Client: The target is the Enterococcus flagellar export chaperone FliS: MKMYQKKPDQYLKNQVMSASPNKLIEMLMEAGIKNIRLGVLALEMKQVVKAGEYFIKAQDIVSELRYSINSEIESEIPDQLIQLYDFMYNQLVIGNVDQDIQVLQDVQKMLTELLETWKELTEQQ

The starting minibinder is: SNLPGPKSLEEARRVLANIIRYFRRVRDALRKLDAGDDSDEEREELLRIVREFLVVQAAIPGPDAEEAQ

Modelled complex:
């Protein structure tokens, strides 16, 4: 570091931490998890139509996450996120059709782990 | 539905684990930059990791900020 010169790394850290896109992604992941949880609860209460509505909302949320990724950026992580979201979407379709709570809860767990890691990266409380 | 990618839960978990490891590497780089104990060469590598993450982050835009347009 040069004496009294501006610290470029502080600017980059501020960009990562100043967090409007990070918060929106966090809120989408939270909504996806919530809708899967509510859908599973509805299945346990034998409310199949209501459960399907929740699972469709979860599918829409995962689709929003998937199709918001700019595929022109050639990087391993965005490609892997696309692949993971496509897997989650397909599993939500299968779990909804088959009323397979284990399949649905596996997706819920994967989204939860992504959300927790996203929060760790931002460390905003 | 027809896109290449994991076909099993095990493959999906490996993809997830790799994503998690990458995000934690970025977090660790940010923490090391805050600590300030790095050499100039180490600092340049840490900054490269963070700059690369800004590109990754830009690939993941959220929905419209407040409401649909």
């Amino acid at each position: 570091m040069k004496m009294y010169q501006k610290k470029p790394d502080q600017y980059l850290k501020n960009q990562v931490m100043s967090a409007s896109p990070n918060k929106l992604i966090e809120m989408l992941m939270e909504a996806g998890i919530k809708n899967i949880r509510l859908g599973v609860l509805a299945l346990e209460m034998k409310q199949v139509v209501k459960a399907g509505e929740y699972f469709i909302k979860a599918q829409d949320i995962v689709s929003e996450l998937r199709y918001s990724i700019n595929s022109e950026i050639e990087s391993e992580i965005p490609d892997q996120l696309i692949q993971l979201y496509d897997f989650m979407y397909n599993q939500l379709v299968i779990g909804n059709v088959d009323q397979d709570i284990q399949v649905l809860q596996d997706v819920q767990k994967m989204l939860t782990e992504l959300l927790e890691t996203w929060k760790e990266l931002t460390e905003q409380q | 539905s027809n896109l290449p990618g994991p076909k099993s839960l095990e493959e999906a978990r490996r993809v997830l684990a790799n994503i998690i490891r990458y995000f934690r590497r970025v977090r660790d780089a940010l923490r090391k930059l805050d600590a300030g104990d790095d050499s100039d060469e180490e600092r340049e590598e840490l900054l490269r990791i963070v700059r690369e993450f800004l590109v990754v982050q830009a690939a993941i835009p959220g929905p419209d900020a407040e409401e649909a347009q």

Consultant: Every structure and outcome here is a computed prediction, with no binding measurements behind it.

Client: Does R31K sacrifice binding strength?

Consultant: No, predicted strength is preserved. Arg31, in the binder's first helix, forms a salt bridge with target Glu123, while lysine finds no steady partner. That bridge seems dispensable. The starting design remains the parent.

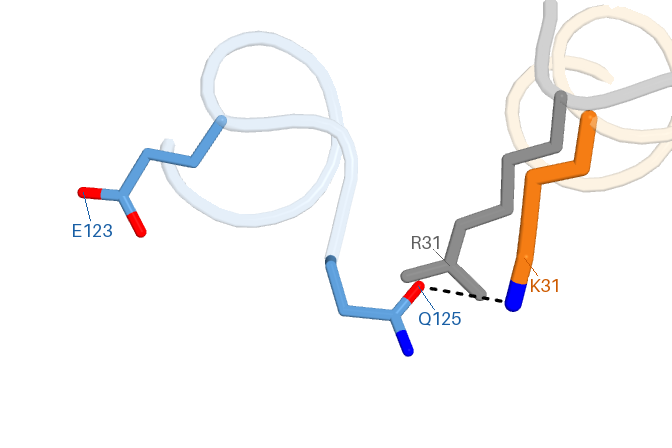
R31K near target Glu123 and Gln125, with the old side chain gray, the new one orange and target residues blue. Here and below, any dashes link polar atoms that lie close in one sampled model; only those that persist from model to model count as bonds in the text.

Client: Is the L47R mutant a stronger binder?

Consultant: Yes, it is predicted to be far stronger. Leu47, in the binder's second helix, only grazes target Asp9 and Leu12. Arginine pairs its charge with Asp9 and rests against Leu12, plausibly suiting a patch that is both acidic and greasy. This becomes the parent.

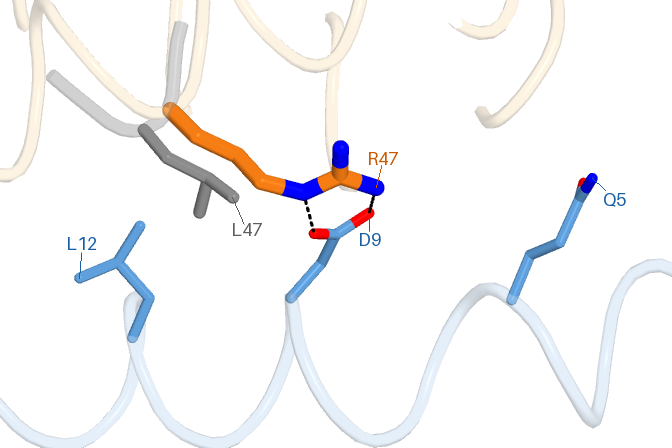
L47R with target Gln5, Asp9 and Leu12.

Client: What does R47P do to affinity?

Consultant: It lowers predicted affinity. The bridge to target Asp9 disappears, and contact with target Leu12 becomes marginal. Proline may also strain the helix. Arg47 stays.

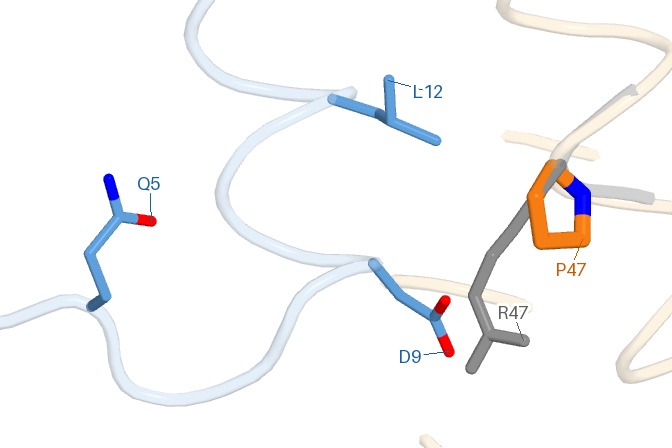
R47P with target Gln5, Asp9 and Leu12.

Client: Is F53I+P63I bad news for binding?

Consultant: Yes, modelled binding suffers. At binder position 53, in the second helix, isoleucine still meets target Val16 and Leu121. In the binder's tail, Pro63 touches target Leu24, Leu28 and Glu64, whereas isoleucine keeps only Leu24. Either change could spoil the fit, and neither is kept.

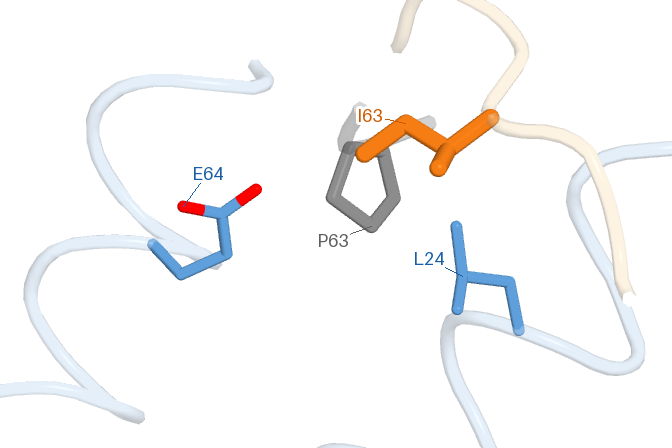
P63I with target Leu24 and Glu64, the old binder overlaid on the new pose.

Client: Is A12R+L54Y worse at binding than the parent?

Consultant: Yes, it is predicted to be far worse. Binder residue 12 still touches target Phe87, and binder Tyr54 adds target Ala19 to leucine's contacts with Gln15 and Val16. However, binder Pro6 loses target Gln83 and Phe87, and binder Leu9 loses target Asp106. The bulky arginine may displace that end of the binder, though tyrosine could share the blame. Both are dropped.

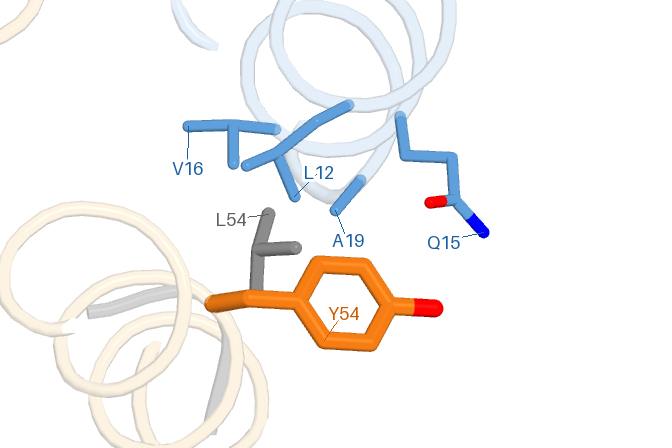
L54Y with target Leu12, Gln15, Val16 and Ala19.

Client: Predict the consequence of N18E for target engagement.

Consultant: Probably no change. Asn18, in the binder's first helix, brushes target Gln80. Glutamate hydrogen-bonds to it but sits near the target's negative Glu76, so gain and repulsion may cancel. The parent stands.

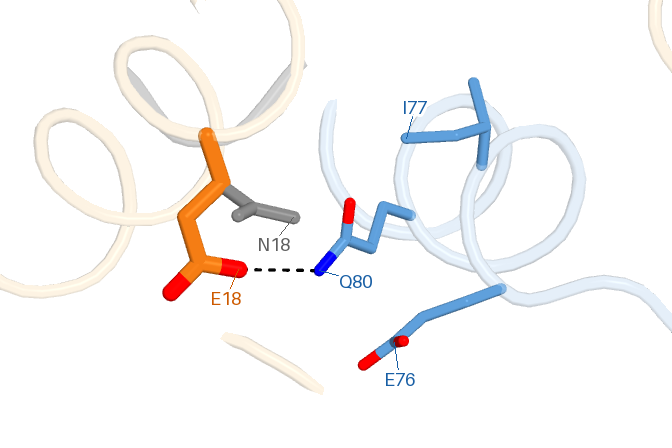
N18E with target Glu76, Ile77 and Gln80.

Client: Does Y22I+I60L sacrifice binding strength?

Consultant: Yes, computed strength falls. Binder residue 22 still meets target Ile77, while binder loop residue 60 trades target Leu81 for Trp118. The binder's Phe23, Arg27 and Phe53 also lose contacts, although others appear. Shape seems to matter beyond hydrophobicity, but the two effects cannot be separated. Neither change is kept.

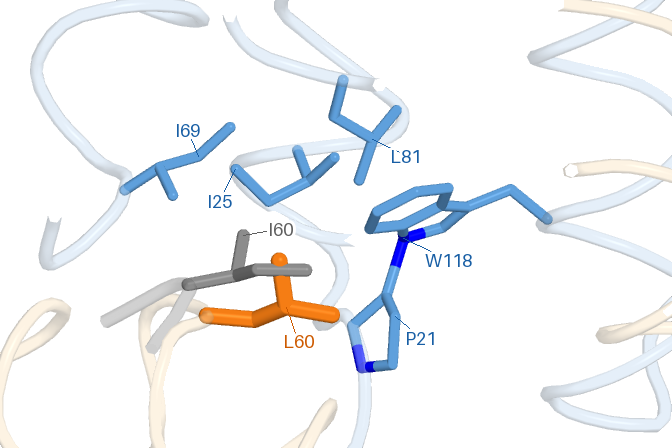
I60L with target Pro21, Ile25, Ile69, Leu81 and Trp118.

Client: Is R47Q+V50F a stronger binder?

Consultant: No, it is predicted to be far weaker. Binder Gln47 replaces the salt bridge to target Asp9 with a hydrogen bond and lets go of target Leu12. A helical turn away, Phe50 keeps valine's contact with Leu12 and adds target Val16. Losing the charge pair fits the results for leucine and proline at 47, though phenylalanine's bulk may contribute. The parent stays.

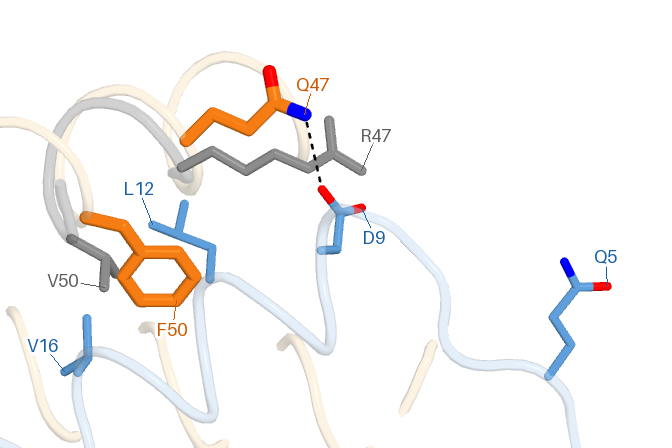
R47Q+V50F with target Gln5, Asp9, Leu12 and Val16.

Client: What does V56L do to affinity?

Consultant: Nothing meaningful; predicted affinity holds steady. Either side chain on the binder's second helix lies against target Ile77 and Pro78, suggesting room for a little more hydrocarbon but no reward. Valine stays.

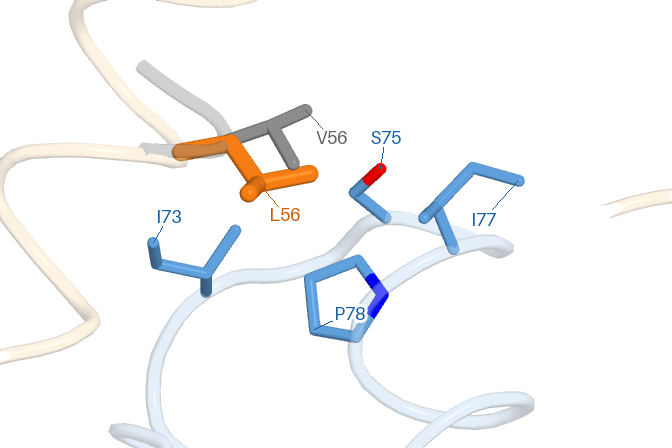
V56L with target Ile73, Ser75, Ile77 and Pro78.

Client: Is E67Y bad news for binding?

Consultant: No, the prediction is neutral. Neither glutamate nor tyrosine in the binder's tail makes lasting contact with the target, which probably explains the indifference. The parent is unchanged.

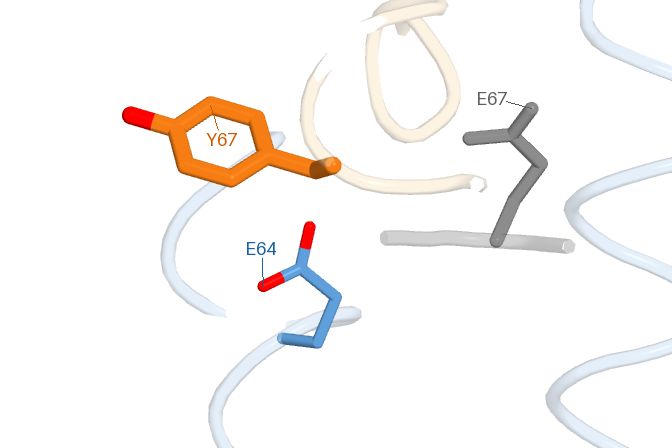
E67Y with target Glu64, the old binder overlaid on the new pose.

Client: Is D34M worse at binding than the parent?

Consultant: No, it is modelled as equivalent. Asp34, in the binder's first helix, forms a salt bridge with target Lys13. Methionine instead lies along target Asp9, Gln10 and Lys13, apparently a fair exchange of charge pairing for surface contact. Aspartate stays.

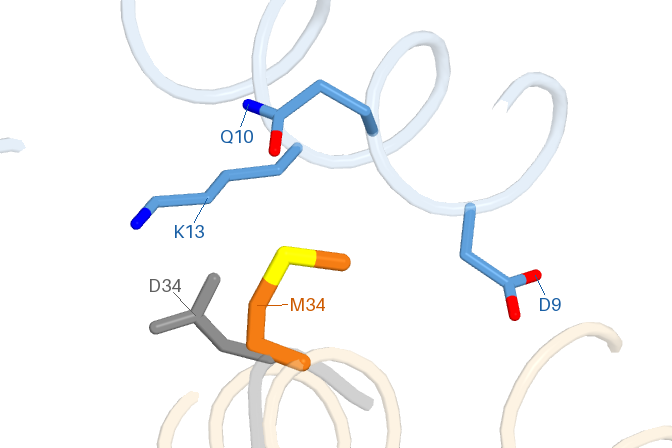
D34M with target Asp9, Gln10 and Lys13.

Client: Predict the consequence of N18F+Y22G for engagement.

Consultant: Probably weaker engagement. Binder Phe18 gains contact with target Glu76 and Gln80, but glycine hardly reaches target Ile77, which binder Tyr22 covers. Removing the ring and loosening the helix is a plausible cause, though no mutant isolates it. Both changes are dropped.

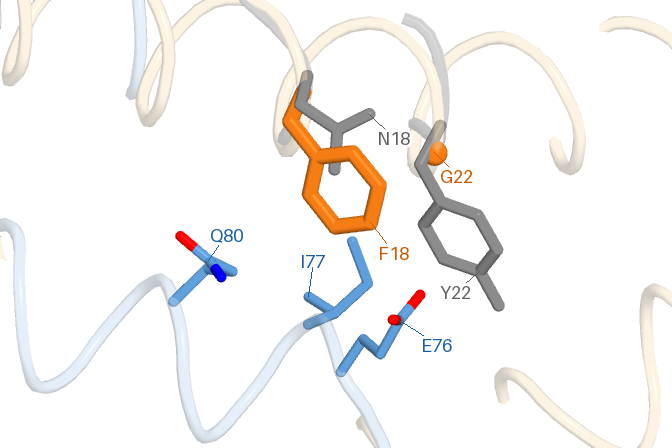
N18F+Y22G with target Glu76, Ile77 and Gln80.

Client: Does S8T+D38I sacrifice binding strength?

Consultant: No, predicted strength improves. Both positions lie in binder loops. Before and after, residue 8 only skims target Phe87 and residue 38 has no steady partner, so their contacts don't explain the gain. Elsewhere, binder Leu30 meets target Val16, and binder Arg47 hydrogen-bonds to the backbone of target Gln5. The pair is carried forward in the new parent.

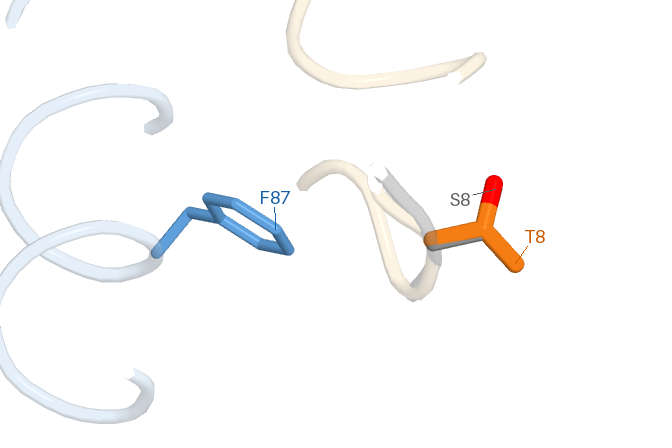
S8T with target Phe87.

Client: Is the F53S mutant a stronger binder?

Consultant: No, it is expected to be weaker. Binder Phe53 spans target Val16 and Leu121, and small, polar serine holds neither. Binder Arg47 and Gln57 also lose hydrogen bonds to the target's backbone. This patch appears to need hydrophobic bulk, and phenylalanine stays.

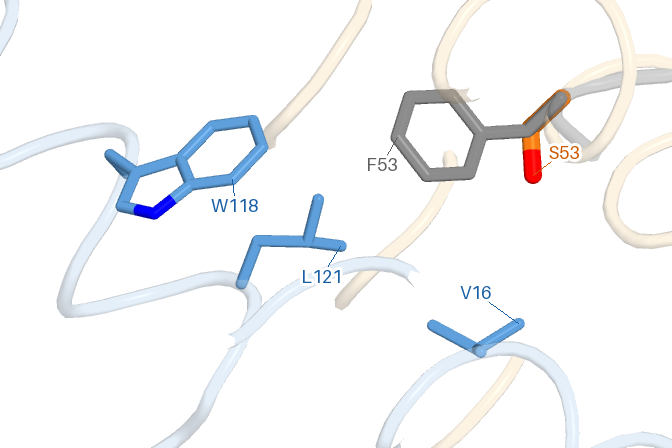
F53S with target Val16, Trp118 and Leu121.

Client: What does I20M do to affinity?

Consultant: Computed affinity holds steady. From the binder's first helix, both side chains reach target Glu113 and Thr117, so either nonpolar shape seems adequate. Isoleucine stays.

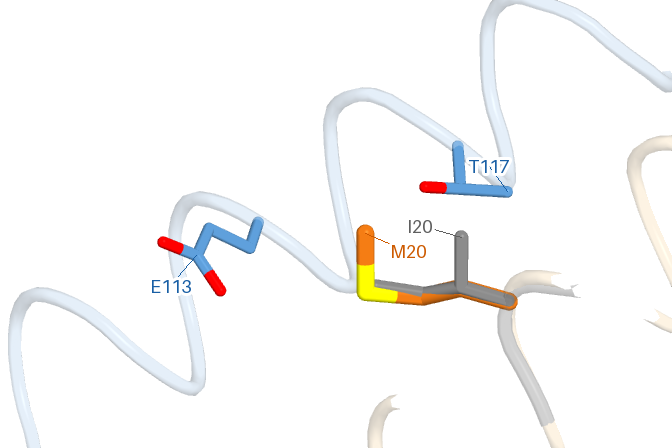
I20M with target Glu113 and Thr117.

Client: Is S39D bad news for binding?

Consultant: No, it is predicted to be neutral. This binder loop position has no stable target contact either way, so the added charge presumably has little to act on. Serine stays.

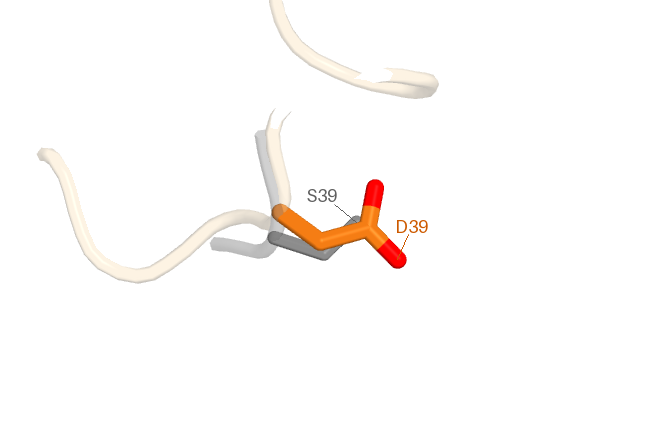
S39D, with no target residue close enough to draw.

Client: Which design ranks highest overall?

Consultant: The one carrying S8T+D38I+L47R, with a confidently modelled interface and far better predicted binding than the start: SNLPGPKTLEEARRVLANIIRYFRRVRDALRKLDAGDISDEEREELRRIVREFLVVQAAIPGPDAEEAQ

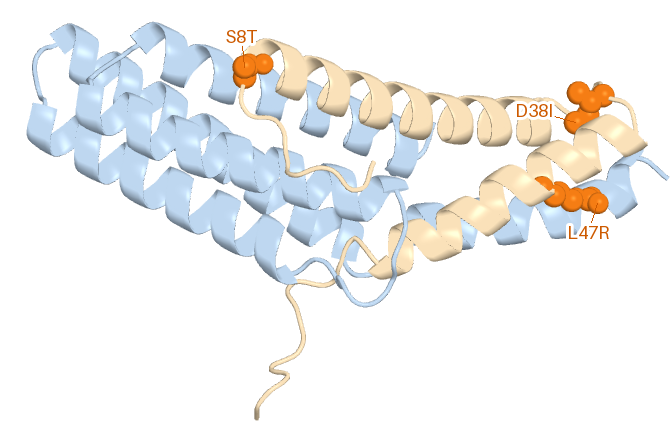
The final complex, with the target pale blue, the binder pale orange and side chains that differ from the start as orange spheres.

Client: What does this target want from a binder?

Consultant: The predictions most clearly favor arginine at binder position 47, against target Asp9 and Leu12, and a large hydrophobic side chain at 53, such as phenylalanine, across target Val16 and Leu121. Binder Thr8 and Ile38 are favored as a pair, for unclear reasons.

The binder's first helix also lays Leu16, Ile19 and Phe23 on a surface including target Leu81, Leu84, Leu114 and Trp118, though no mutant probes them. Paired changes suggest, less firmly, keeping the binder's small Ala12, aromatic Tyr22, aliphatic Leu54 and Ile60, and rigid Pro63. Binder positions 18, 20, 31, 34, 39, 56 and 67 each tolerate the single change tried.

The predictions argue against removing the charge at 47, making 53 small and polar, or putting proline or glycine at helical contact sites. Extra bulk also deserves caution, since added contacts alone do not ensure better predicted binding.